A phenylalanine on one of the target's helices, with leucines along the same face, marks this site on a DUF2258 domain-containing protein from Acidianus. The starting design was a 66-residue, three-helix minibinder. All structures and outcomes here were computed, with each sequence change judged from a predicted interface and nothing measured.

Target: MISDLTSTKLILHIPVNEKVKLLKKRGVKDFAEELVKEIYGRYKYTFNETTKNMILTVVNSHLKMKDLRRGSMIYNPVFLPLPEAYPDAIAKDTVIEIKPEENLQYVTLQVLFYARALIKTKIFRRVRPLIISVAHDNESRITGINVYSVHFMHSPMITEAEARIILREIFRELAGKLNVRNS

Starting binder: MSEEELKFSIDFLFFIAADLISQSPSPELKRELIRKLREAEKIKDLQERAKRVFEANQDFQDKSEQ

Computed backbone of the complex, before any changes:
């Protein structure tokens, strides 16, 4: 795991319950209640696009990120030819991945790789990787939304220096998990 | 590794391979990596497929840094 070089820092917690939904009604009209009602579903490990859009809207009502967009073709590195190989959202200097809370280890690899890709393609000079982690109860109701800043080598921003070693460190972790040679 | 973790690793390794190919100036290295990935896709055992995709990526990166 790349975990020895990576840490996460909670920067925003949004509790989602009936009382919180009512209090946030003015700032996020009908989204909080609609979020609770519409996503009681079977998506334990991934969210559909409508749910991701709702989550991003709620988070951005707090963070006020500039130029926040879903993984648009403008911010999807055109040099990554894989289908669906783009982040959940991009803002001015930020790359974002959204996952249920139980999937955090996988999302760390994804968001760091996206940050590297954005720097390597010269789309960004530096990138802040964020994870939006969604907590839910046993009935798949969202109970909270947490935003984590991903720190790599003690930095909340990925620059060219960090980007140069991210791929190597990902390979080292995968080699260990697969029990294969890592040259 | 669980089946889910293996599937994630394979998909992620293919994602990495696409990035390496898109950034490489060497047509020869690109063709070799693509060939190895196509052969790896034929492997039904997920553990062996993941190993082969990993090794293809590592070999490409090693040769690119010579």
């Amino acid at each position: 795991m790349i975990s020895d070089l990576t840490s996460t820092k909670l920067i925003l917690h949004i509790p989602v319950n009936e009382k919180v939904k009512l209090l946030k009604k003015r700032g996020v009209k009908d989204f909080a209640e609609e979020l609770v009602k519409e996503i009681y579903g079977r998506y334990k490990y991934t969210f559909n696009e409508t749910t991701k859009n709702m989550i991003l809207t709620v988070v951005n009502s707090h963070l006020k990120m500039k130029d926040l967009r879903r993984g648009s073709m403008i911010y999807n590195p055109v040099f990554l030819p894989l289908p669906e190989a783009y982040p959940d959202a991009i803002a001015k200097d930020t790359v974002i991945e959204i996952k249920p809370e139980e999937n955090l280890q996988y999302v760390t690899l994804q968001v760091l790789f996206y940050a590297r890709a954005l720097i390597k393609t010269k789309i960004f000079r530096r990138v802040r990787p964020l994870i939006i982690s969604v907590a839910h109860d046993n009935e798949s109701r969202i109970t909270g939304i947490n935003v984590y800043s991903v720190h790599f080598m003690h930095s909340p921003m990925i620059t060219e220096a960090e980007a140069r070693i991210i791929l190597r460190e990902i390979f080292r972790e995968l080699a260990g998990k697969l029990n294969v040679r890592n040259s | 590794m669980s089946e889910e973790e293996l599937k994630f690793s394979i998909d992620f390794l293919f994602f990495i391979a696409a990035d390496l190919i898109s950034q490489s100036p060497s047509p020869e290295l690109k063709r070799e990596l693509i060939r190895k990935l196509r052969e790896a896709e034929k492997i039904k055992d997920l553990q062996e497929r993941a190993k082969r995709v990993f090794e293809a990526n590592q070999d490409f990166q090693d040769k690119s840094e010579q």

That phenylalanine, the target's Phe171, lay against binder helices 1 and 3. Each mutant was compared with the working design, the best sequence up to that point.

## Mutant 1: L20N

Binder Leu20, on helix 1, only grazed the target's Leu167. With L20N in place, predicted binding was about the same as for the starting design. Asn20 found no steady partner and some packing slipped elsewhere, so the leucine had probably contributed little. The replacement was not kept.

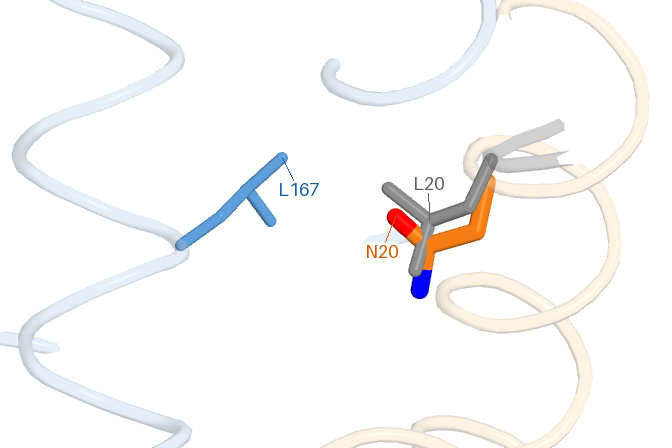
L20N near the target's Leu167, with the old side chain gray, the new one orange and target residues blue. Here and below, any dashes link polar atoms that lie close in one sampled model; a bond that most other predictions lack is treated as absent in the text.

## Mutant 2: E5D

Binder Glu5, early in helix 1, rested against the target's Tyr106. Judged against the working design, E5D diminished predicted binding. No reliable complex emerged. Aspartate keeps the charge but is shorter and less comfortable in a helix, and either difference may have mattered.

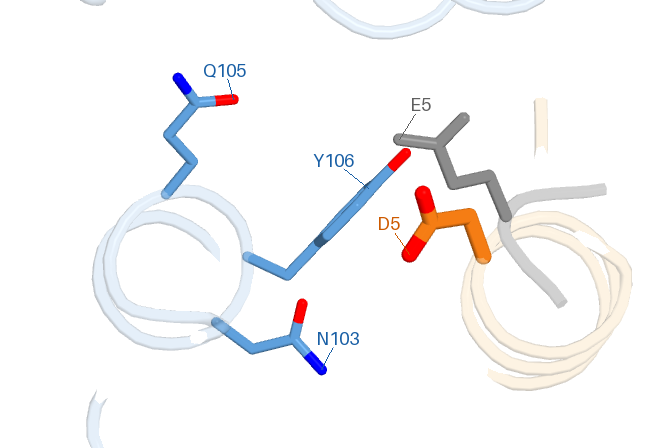
E5D with the target's Asn103, Gln105 and Tyr106.

## Mutant 3: A50I

Binder Ala50, on helix 3, sat against the target's Leu178. A50I was expected to weaken binding. The binder could not be placed with confidence, perhaps because a branched side chain crowded a space suited to a methyl group.

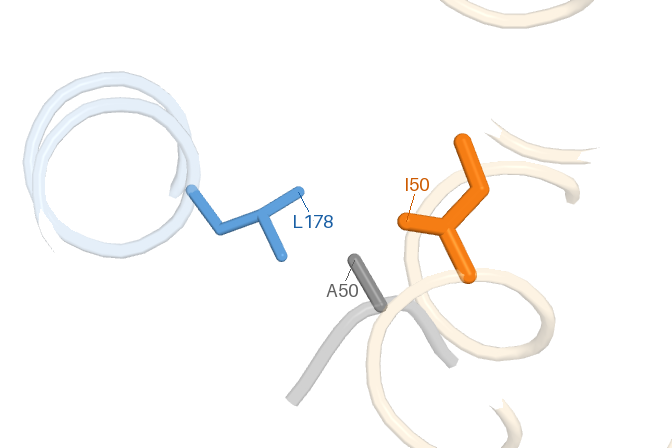
A50I beside the target's Leu178.

## Mutant 4: L6Q

Binder Leu6, on helix 1, just brushed the target's Leu178. What L6Q did to modelled binding was weaken it sharply. The binding mode became uncertain. So light a contact hardly explains this, though the leucine may have supported the binder's own fold.

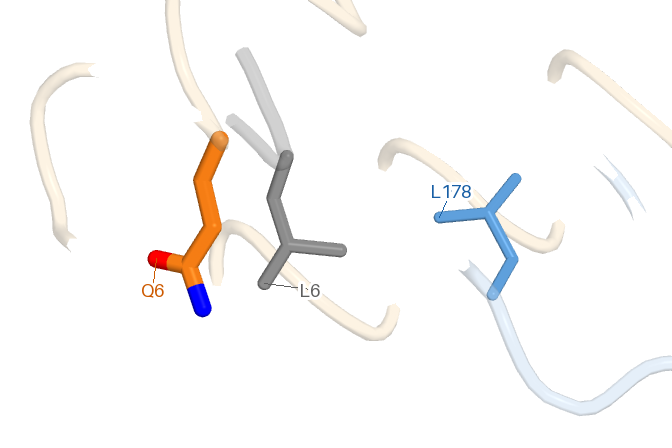
L6Q near the target's Leu178.

## Mutant 5: F8M+A18F

On binder helix 1, Phe8 lay against the target's Tyr106 and Gln110, while Ala18 skimmed its loop residue Leu82. According to the prediction, F8M+A18F made the binder no better or worse at holding the target. Phe18 packed on Leu82, but Met8 kept only Tyr106, which binder Glu5 let go. Gains and losses may have cancelled, and neither replacement was kept.

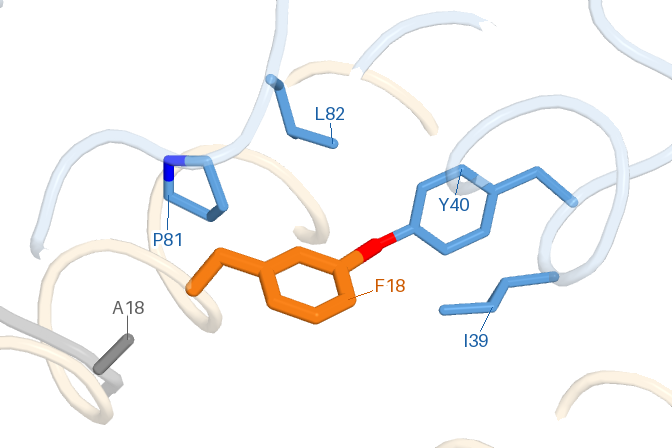
A18F with the target's Ile39, Tyr40, Pro81 and Leu82.

## Mutant 6: E5G+F54Y

Binder Glu5 leaned on the target's Tyr106, and Phe54, on helix 3, nestled among its Phe171, Leu174, Ala175, Leu178 and Val180. With E5G+F54Y in place, predicted binding was weaker than for the working design. Gly5 hardly reached Tyr106. Tyr54 hydrogen-bonded to the target's Asn182 but lost both leucines. Poorer packing at either position could have been responsible.

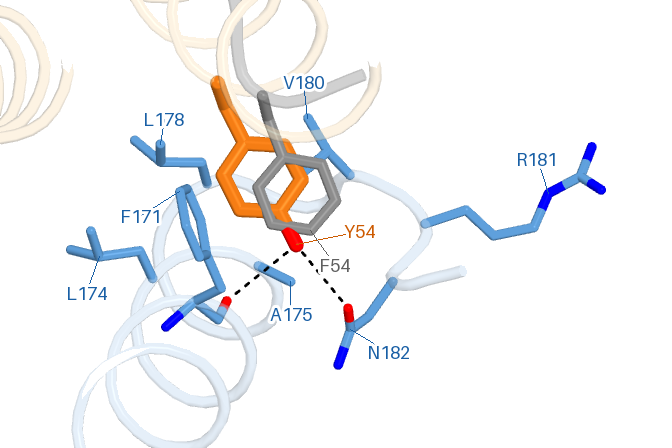
F54Y among the target's Phe171, Leu174, Ala175, Leu178, Val180 and Asn182.

## Mutant 7: F54H

Here binder Phe54 was changed alone, within that same nonpolar patch. Judged against the working design, F54H greatly diminished predicted binding. No dependable arrangement was found. Together with the tyrosine mutant, this suggested that the patch preferred a ring without polar atoms.

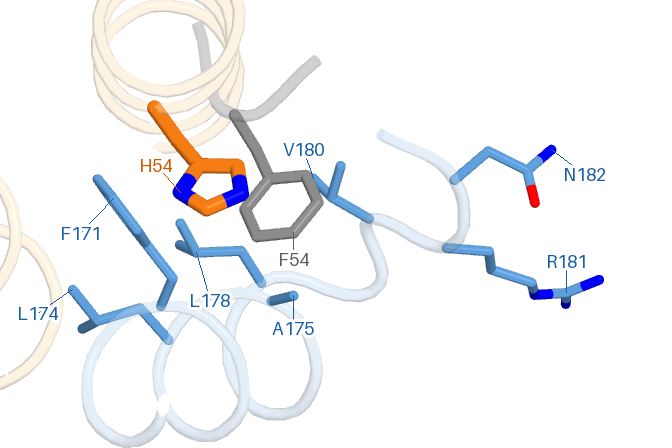
F54H with the target's Phe171, Leu174, Ala175, Leu178 and Val180.

## Mutant 8: E5W+D19L

Binder Glu5 touched the target's Tyr106, while Asp19, on helix 1, met its Phe113 and formed a salt bridge with its Arg116. E5W+D19L was expected to weaken binding. Trp5 reached the target's Tyr106 and Lys177, and Leu19 its Phe79 and Phe113, but the salt bridge was gone. Losing that charge pair was a plausible cause, though the tryptophan could also have hurt.

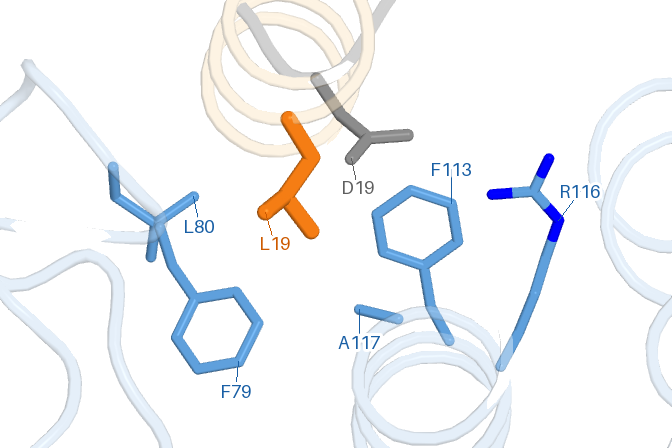
D19L with the target's Phe79, Phe113 and Arg116.

## Mutant 9: F12M+E55Q

Binder Phe12, on helix 1, pressed against the target's Leu109, Phe113 and Ile170, while Glu55, on helix 3, had no steady partner. What F12M+E55Q did to modelled binding was strengthen it, and this became the working design.

Met12 kept Phe113 and Ile170 and traded Leu109 for Leu174. Binder Asp19 gained a salt bridge to the target's Lys120, although it and binder Ile16 left Phe113. Flexible methionine may have fitted better between the target's helices. Gln55 still had no partner but removed a negative charge, so neither replacement could be credited alone.

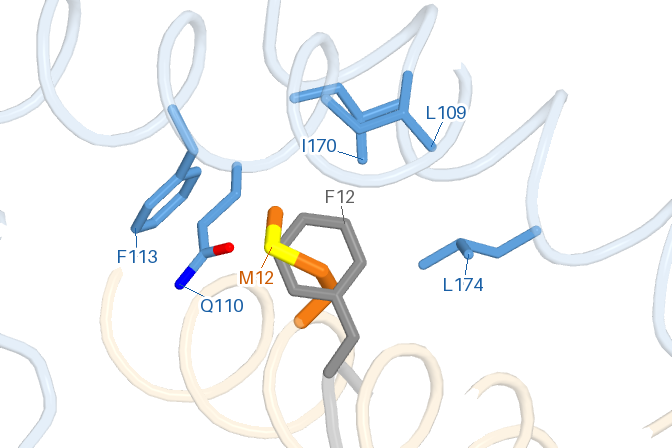
F12M among the target's Leu109, Phe113, Ile170 and Leu174.

## Mutant 10: E5Y+F14I

Binder Glu5 still lay on the target's Tyr106, and Phe14, on helix 1, lightly touched its Leu80. According to the prediction, E5Y+F14I probably made the binder worse at holding the target. Tyr5 added the target's Asn103, Ile14 packed on its Leu82, and binder Phe15 reached its Glu84. These contacts did not explain the apparent decline.

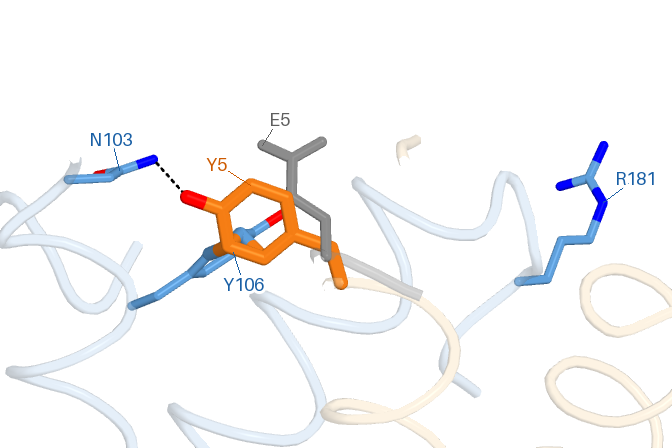
E5Y with the target's Asn103, Tyr106 and Arg181.

## Mutant 11: L13W+I16S

On binder helix 1, Leu13 contacted the target's Phe171 and Leu174, and Ile16 its Leu167 and Phe171. With L13W+I16S in place, predicted binding was far weaker than for the working design. The complex could not be modelled confidently. Tryptophan may have been too bulky, serine too small and polar, or both.

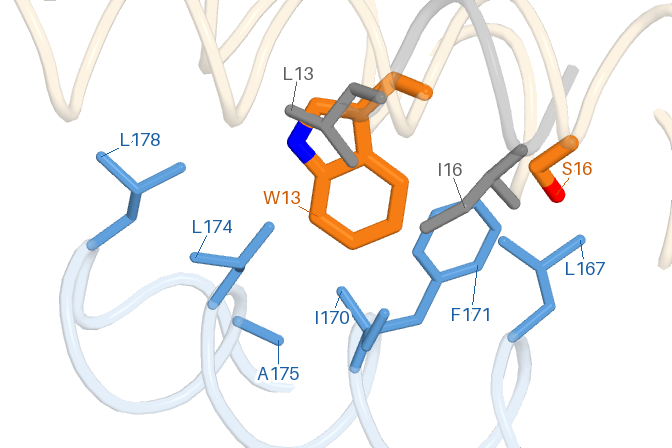
L13W+I16S facing the target's Leu167, Ile170, Phe171 and Leu174.

## Mutant 12: L13F+S22T

Binder Leu13 sat on the target's Phe171 and Leu174, while Ser22 hydrogen-bonded to its Tyr75 and Lys120. Judged against the working design, L13F+S22T brought no real change in predicted binding. Phe13 extended to the target's Leu178, whereas Thr22 lost both hydrogen bonds. Extra packing may have offset that loss, and the pair was set aside.

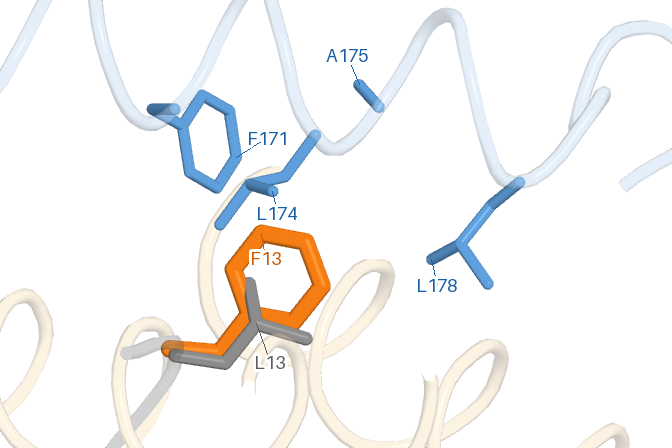
L13F with the target's Phe171, Leu174, Ala175 and Leu178.

## Mutant 13: I16L

Binder Ile16 lay against the target's Leu167 and Phe171. I16L was expected to weaken binding. Leu16 touched the same two residues, so the contacts offered no explanation. Isoleucine's particular shape may have suited the spot, which would also fit the serine mutant.

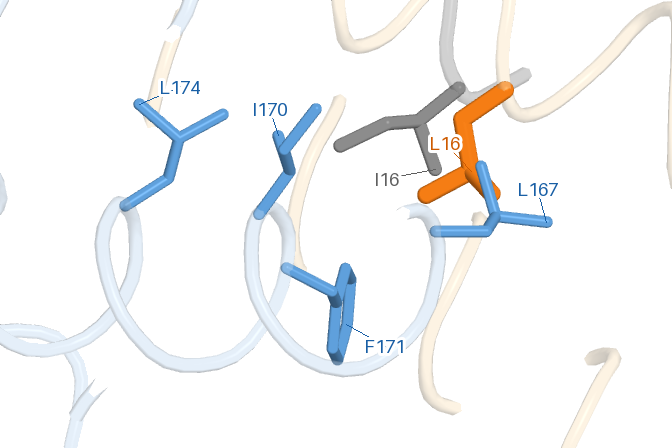
I16L with the target's Leu167, Ile170, Phe171 and Leu174.

## Mutant 14: D11M

Binder Asp11, on helix 1, made no lasting contact with the target. What D11M did to modelled binding was strengthen it greatly, and it joined the working design.

Met11 packed on the target's Ala85 and Phe113. Binder Phe8 gained the target's Phe113 and Tyr114, and Glu5 a backbone hydrogen bond with its Tyr106. Swapping an unpaired charge for a long nonpolar side chain probably covered more hydrophobic surface and seated the helix better.

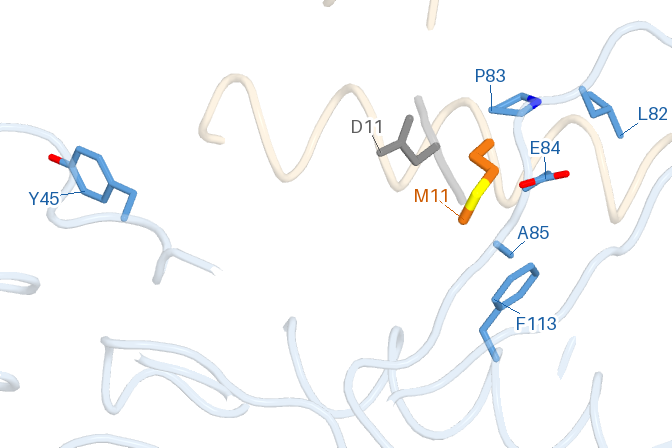
D11M with the target's Leu82, Glu84, Ala85 and Phe113.

## Mutant 15: D19E

Binder Asp19 now paired with the target's Arg116 and touched its Leu167. According to the prediction, D19E made the binder no better or worse at holding the target. Glu19 kept the salt bridge but left Leu167, suggesting that charge mattered more here than length. Aspartate stayed.

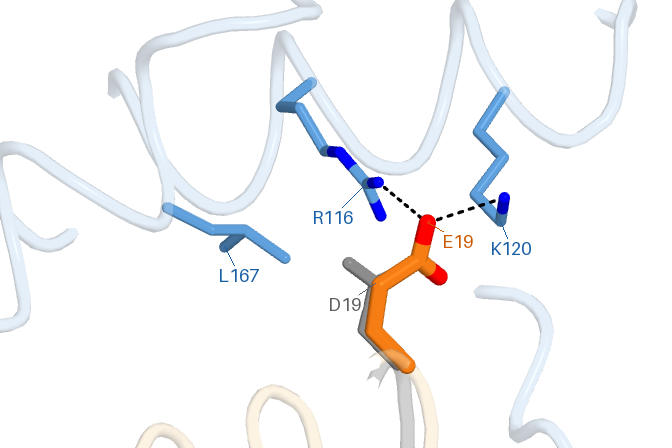
D19E with the target's Arg116, Lys120 and Leu167.

## What the predictions favored

The best design carried D11M+F12M+E55Q. It was predicted to bind far better than the start, with a confidently modelled interface.

Final binder: MSEEELKFSIMMLFFIAADLISQSPSPELKRELIRKLREAEKIKDLQERAKRVFQANQDFQDKSEQ

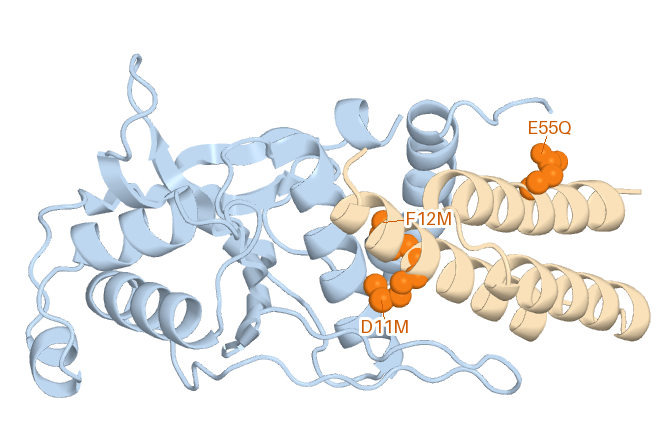
The final complex, with the target pale blue, the binder pale orange and side chains that differ from the start as orange spheres.

The predictions favored a mostly nonpolar binder face. On helix 1, Phe8, Met11, Met12 and Phe15 surrounded the target's Phe113, with methionine at 11 giving the clearest single gain. Binder Leu13, Ile16 and Phe54 covered the target's Phe171. Position 13 accepted phenylalanine in a double mutant, while 16 did best as isoleucine and 54 as phenylalanine.

Around that core, they favored binder Glu5 by the target's Tyr106, leucine at 6, small alanine at 50, and an acidic side chain at 19 facing the target's Arg116. They argued against polar replacements at binder positions 6 and 54, extra bulk at 50, and assuming that a look-alike residue or an added contact would help.